The starting design is an 86-residue minibinder with four helices, set against a bacterial DUF86 domain-containing protein. All structures and binding outcomes here are in silico predictions from a model's view of the interface, not measurements.

Target sequence: MSNHEIIESLDWITECIGLIRERFAKIRVPDDFVLTPEGITLLDAISMRLQVIGETVKQIQKTNPAFLQSDASIDWDKIVRFRDLVSHHYEHIDHEIVFDICHTHIPKLGEVIRSMRMALSQNGIFPSQ

Starting design: MKKEEFVELVLRILERRLGLEPGALEEYREEFLEKLKEELGDEMDEYVEKNGEEFEEKYERGEYPDSWDMALLFHLYERYIEEAER

Helix 4 of the binder supplies most of the interface. Its Trp68 nestles among target Lys78, Ile79, Phe82, Ile101 and His105, while its Ser67 hydrogen-bonds to target Asp100 and His105. Further along, binder Ala71, Phe74 and His75 rest on target Phe82, Ile97 and Leu85, respectively. Around them, binder Glu43, Lys50 and Asp69 form salt bridges with target Arg81, Asp75 and Lys78, in that order. Each variant is compared with the parent sequence, the best design so far.

## Variant 1

The binder substitutions Arg17Tyr, Phe74Tyr and Glu78Gln are together predicted to improve binding greatly. On helix 1, Tyr17 trades arginine's salt bridges with target Asp94 and Glu96 for a hydrogen bond to Asp94. On helix 4, Tyr74 keeps the contact with target Ile97 and also reaches His92 and Asp94. Gln78 settles against target His92, which the glutamate only grazed, and binder His75 gains a hydrogen bond to the same histidine.

Fuller coverage of this target loop plausibly outweighs the contacts lost elsewhere, though no single substitution can take the credit. This becomes the parent sequence.

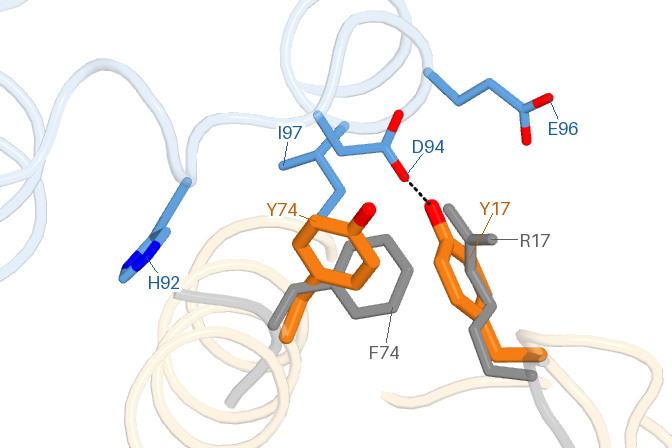
Phe74Tyr and Arg17Tyr beside target His92, Asp94, Glu96 and Ile97, with old side chains gray, new ones orange and target residues blue. The close-ups each come from a single predicted structure, whose polar contacts are dashed; some don't hold up in repeat predictions, and the text doesn't count them.

## Variant 2

Tyr17Ile with Arg79Pro is expected to hurt badly. Isoleucine cannot keep the hydrogen bond to target Asp94, and proline gives up the arginine's packing against target His89 and His92. Binder Tyr74 and His75 also stop packing against that His92, perhaps because proline distorts helix 4. The parent sequence stays.

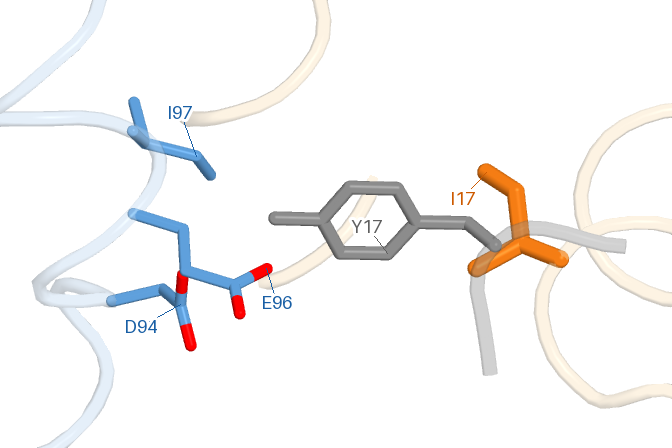
Tyr17Ile near target Asp94, Glu96 and Ile97.

## Variant 3

With Tyr74Arg and Gln78Arg, the design is less likely to bind, by the model. The arginines form salt bridges with target Asp94 and Glu91, respectively, but both positions lose target His92, as does binder His75. Position 74 also leaves target Ile97. Charge pairing on this loop seems a poor exchange for close packing, and neither substitution is kept.

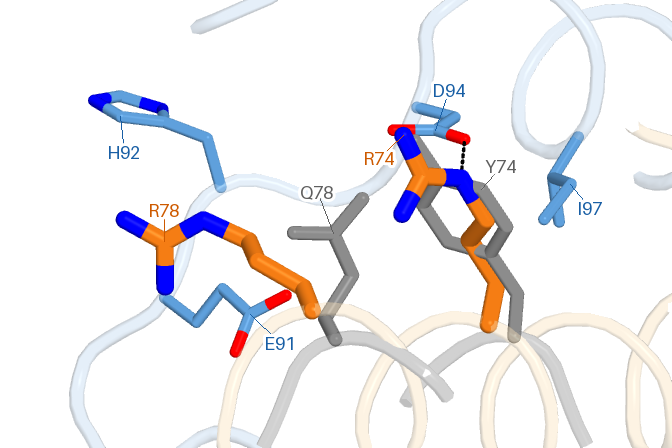
Tyr74Arg and Gln78Arg with target Glu91, His92, Asp94 and Ile97.

## Variant 4

Lys35Val and Leu36Val, both on helix 2, are predicted to be helpful. Neither position holds a lasting contact with the target, before or after. Binder Tyr47 replaces binder Leu40 against target Arg81, which may reflect a small shift between helices, but the contacts do not explain the gain. Both valines join the parent sequence.

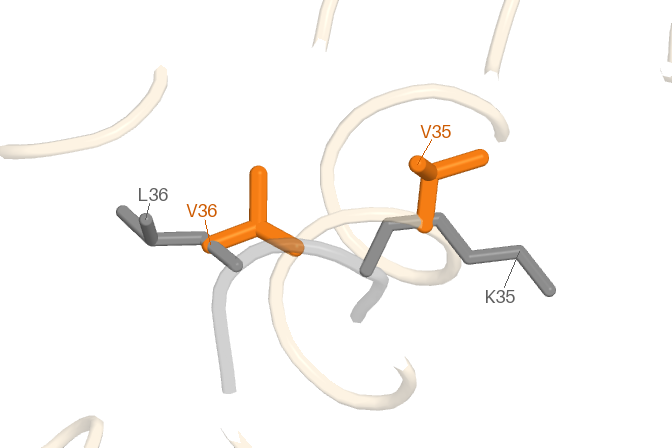
Lys35Val and Leu36Val, with no target residue near enough to draw.

## Variant 5

The combination of Glu39His, Ala71Pro and Tyr74Gln is predicted to impair binding severely. The model finds no reliable placement for it, so new contacts cannot be read. In the parent sequence, Ala71 lies against target Phe82 and Tyr74 against target His92 and Asp94, while Glu39 has no stable partner. A proline in the middle of the main binding helix is a likely but unproven culprit. The variant is dropped.

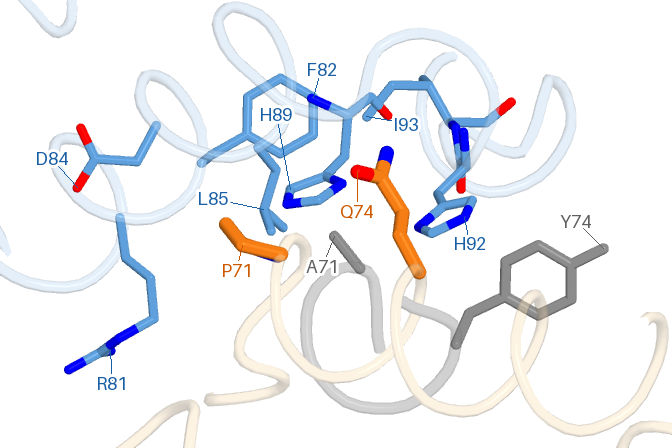
Tyr74Gln and Ala71Pro laid onto the parent's pose, near target Phe82, Leu85 and His92.

## Variant 6

Glu39Lys, Ala71Gln and Tyr74His are predicted to be very harmful. Lys39 gains contact with target Leu85, and Gln71 reaches target Ile97 as well as Phe82. His74 swaps tyrosine's packing for a hydrogen bond to the backbone of target His92, against which binder His75 no longer packs. Pressing a polar amide onto hydrophobic side chains may cost more than the added contact returns. The parent sequence is unchanged.

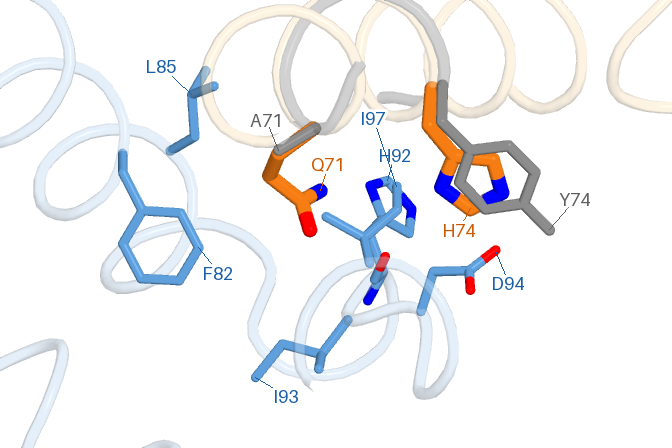
Ala71Gln and Tyr74His among target Phe82, His92, Asp94 and Ile97.

## Variant 7

Trp68Met and Tyr74Lys make binding far less likely, by the model. Methionine retains most of tryptophan's neighbours but misses target Ile79, and its flexible chain probably fills the site less well than the broad ring. Lys74 pairs with target Asp94 and abandons His92, while binder Tyr17 loses its hydrogen bond to that aspartate. Both substitutions are discarded.

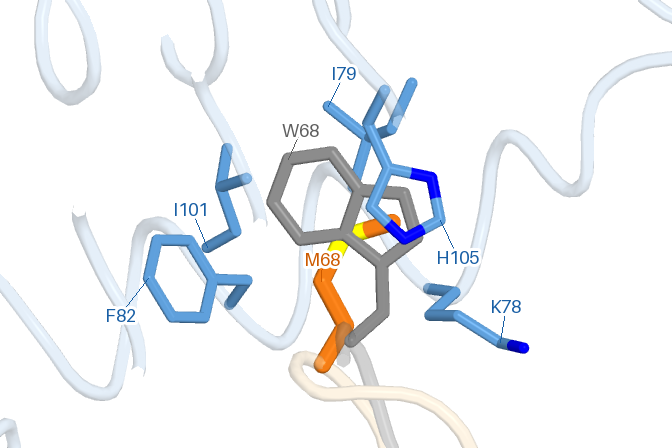
Trp68Met amid target Lys78, Ile79, Phe82, Ile101 and His105.

## Variant 8

Ser67Leu, Leu72Glu and Tyr74Ile are expected to hurt greatly, and no dependable complex emerges. Leu67 lacks the hydroxyl with which serine can bond to target Asp100 and His105. The other substitutions remove a leucine that leaned on target Arg81 and the ring that covered target His92 and Asp94. Any of these losses could matter, and the parent sequence stands.

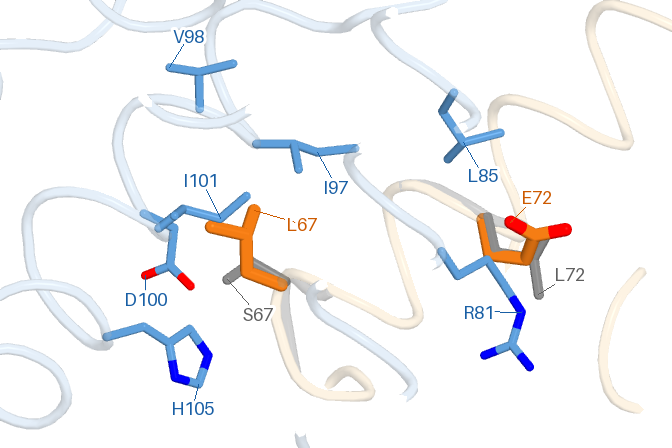
Ser67Leu and Leu72Glu superimposed on the parent's pose, with target Arg81, Leu85, Asp100 and His105.

## Variant 9

Together, Tyr17Lys, Leu72Glu and Arg79His are predicted to impair binding sharply. Lys17 replaces the hydrogen bond to target Asp94 with salt bridges to Asp94 and Glu96, much like the starting arginine. Glu72 only skims target Arg81 despite its opposite charge, and His79 loses an already faint contact with target His92. The new salt bridges apparently cannot make up for what is removed, so nothing carries forward.

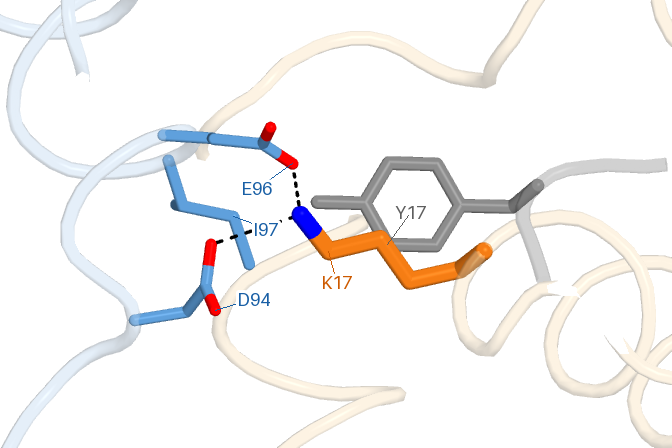
Tyr17Lys facing target Asp94, Glu96 and Ile97.

## Variant 10

Tyr17Phe, Asp69Leu and Ala71Leu are predicted to be highly harmful, leaving the binder's position uncertain. Phe17 has no hydroxyl to offer target Asp94, and Leu69 cannot keep the salt bridge to target Lys78. Leu71 may also crowd target Phe82, where alanine fitted. This more hydrophobic set is not retained.

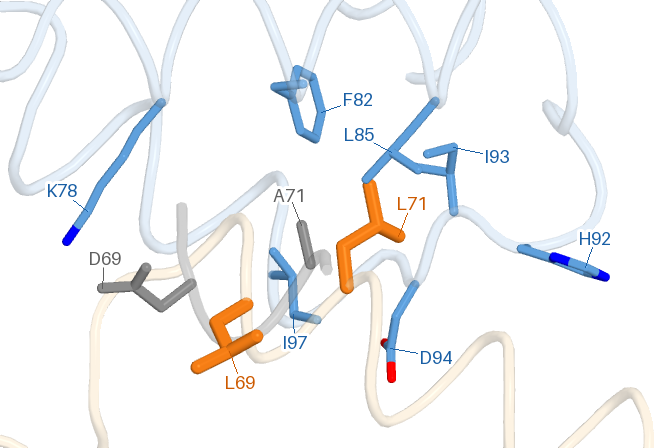
Ala71Leu and Asp69Leu placed on the parent's pose, near target Lys78, Phe82, Leu85 and Ile97.

## Variant 11

A binder carrying Tyr17Lys and His75Leu is much less likely to bind, by the model. Lys17 again pairs with target Asp94 and Glu96, this time without touching Ile97. Leu75 holds on to target Leu85 but loses His89 and His92, and binder Glu82 also loses its hydrogen bond to that His92. Histidine probably suits this boundary between helix and loop because it can both pack and hydrogen-bond. The parent sequence remains.

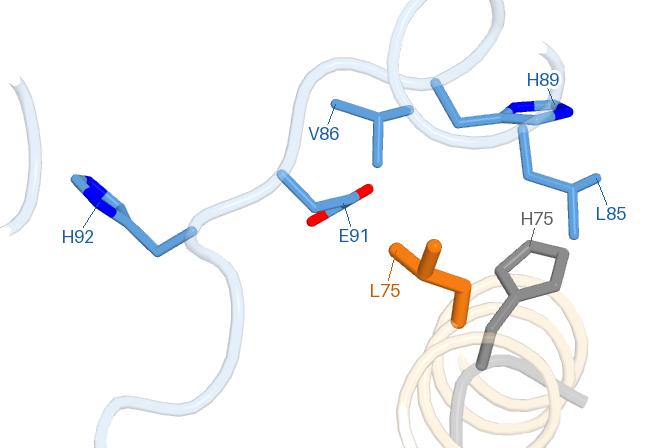
His75Leu beside target Leu85, His89 and His92.

## Variant 12

Tyr17Leu, Trp68Phe and Tyr74Leu are expected to hurt severely. The model cannot place this variant with confidence. Both tyrosines facing target Asp94 are gone, and a smaller ring replaces the tryptophan that spanned target Ile79, Phe82 and Ile101. Hydrophobic character alone seems insufficient across these positions, and the set is rejected.

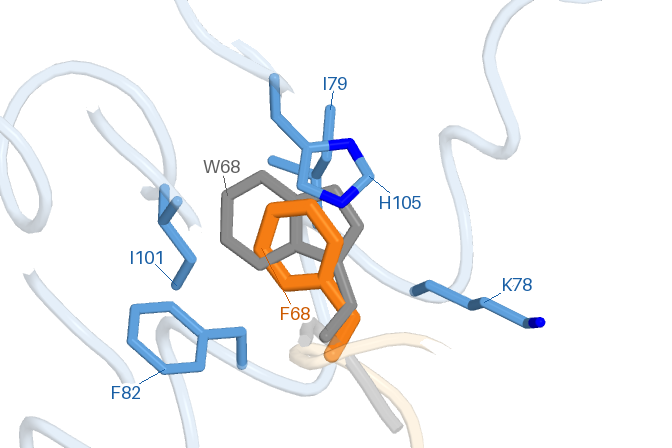
Trp68Phe with target Lys78, Ile79, Phe82, Ile101 and His105.

## Variant 13

Pairing Trp68Lys with Ala71Gln is predicted to impair binding greatly, again without a trustworthy arrangement of the complex. Both parent residues touch target Phe82. Keeping that pose would presumably bury a charge and an amide on a hydrophobic surface, with the new lysine close to target Lys78. Neither is adopted.

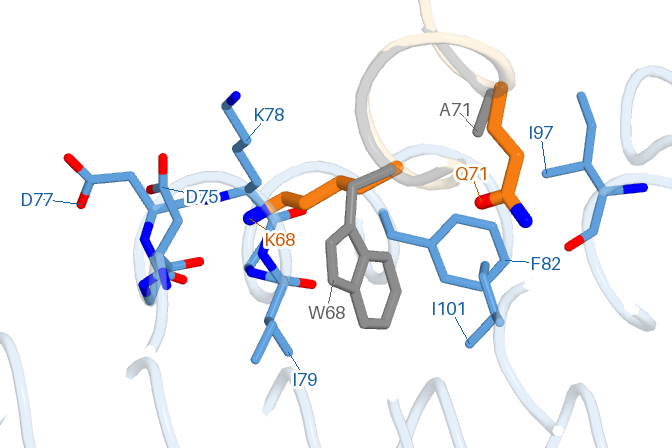
Trp68Lys and Ala71Gln overlaid on the parent's pose, among target Lys78, Ile79, Phe82, Ile97 and Ile101.

## Variant 14

Ala71Val, Tyr74Arg and His75Met are predicted to be strongly harmful. Val71 adds target Ile97 to its Phe82 contact, Arg74 forms a salt bridge with target Asp94, and Met75 lies against target Leu85 and Tyr90. However, binder positions 74, 75, 78 and 82 all let go of target His92, which again suggests that this histidine matters. The parent sequence is kept.

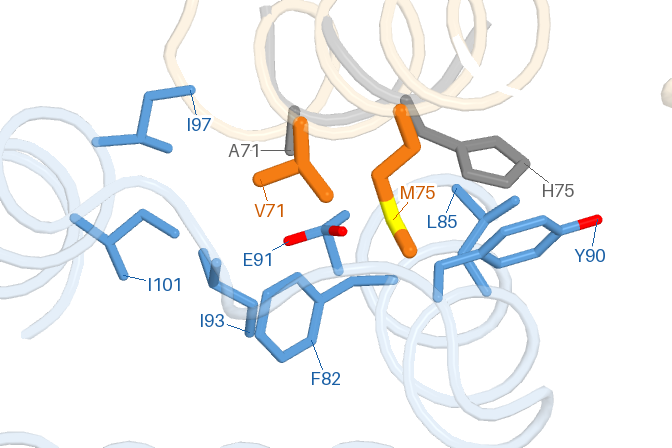
His75Met and Ala71Val near target Phe82, Leu85, Tyr90 and Ile97.

## Variant 15

Glu8Arg, Asn51Tyr and Tyr80Ala are expected to help. On helix 3, Asn51 had a hydrogen bond to target Lys78. Tyr51 instead rests against that lysine and hydrogen-bonds to target Asp75, while binder Glu43 loses its salt bridge to target Arg81.

Binder positions 8 and 80 make no persistent target contact in either form. Tyr51 therefore offers the most direct explanation, although the others could act through the fold or overall charge. All three enter the parent sequence.

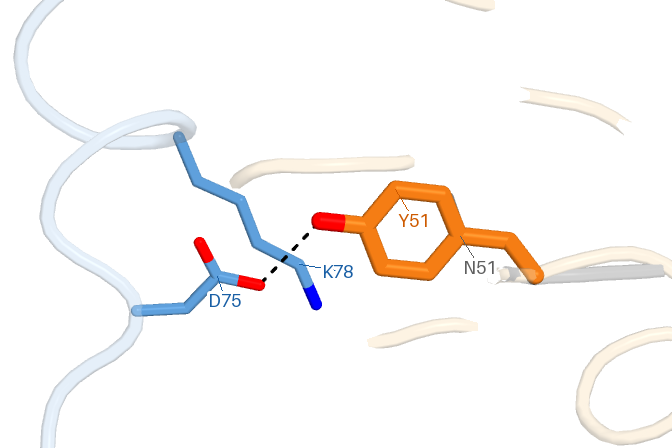
Asn51Tyr next to target Asp75 and Lys78.

## Variant 16

With Glu43Thr and Asp69Thr, binding is predicted to be heavily impaired. Position 43 only brushes target Arg81 either way, whereas Thr69 loses aspartate's salt bridge and close packing with target Lys78. That loss is the likelier cause, though threonine is also a weaker helix former. The variant is set aside.

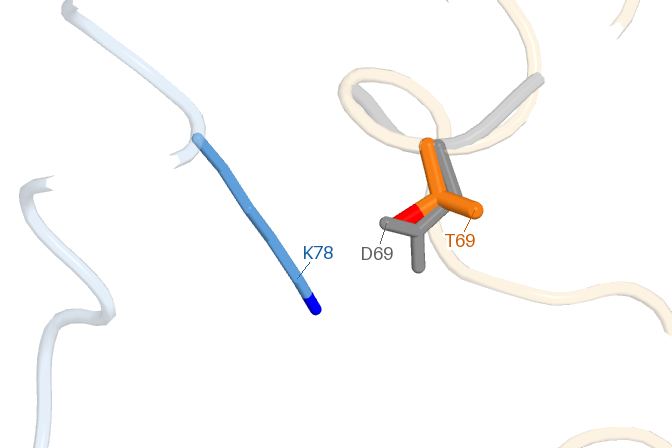
Asp69Thr beside target Lys78.

## The resulting design

Variant 15 is the best design overall and is predicted to bind far better than the start. It carries Glu8Arg, Arg17Tyr, Lys35Val, Leu36Val, Asn51Tyr, Phe74Tyr, Glu78Gln and Tyr80Ala.

Final sequence: MKKEEFVRLVLRILERYLGLEPGALEEYREEFLEVVKEELGDEMDEYVEKYGEEFEEKYERGEYPDSWDMALLYHLYQRAIEEAER

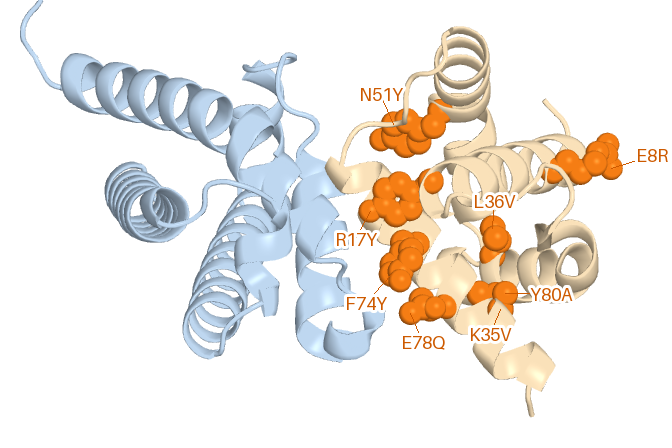
The whole final complex, with the target pale blue, the binder pale orange and side chains that differ from the start as orange spheres.

## What this target wants

Every variant combines substitutions, so preferences at single positions are inferences. The predictions favor a binder helix with a large aromatic, Trp68, in the site formed by target Ile79, Phe82 and Ile101, and a small Ala71 against that phenylalanine. Polar partners border this core: binder Ser67 for target Asp100 and His105, an acidic Asp69 for target Lys78, and Tyr51 reaching target Asp75.

At the target's His92 and Asp94, the predictions favor side chains that combine packing with polar groups, namely binder Tyr17, Tyr74, His75 and Gln78, supported by Arg79 and Glu82. They disfavor trading these tyrosines for lysine or arginine, even when salt bridges form, or for purely hydrophobic residues. They also argue against proline in helix 4, a smaller or charged residue at binder position 68, extra bulk at 71 and loss of the acid at 69.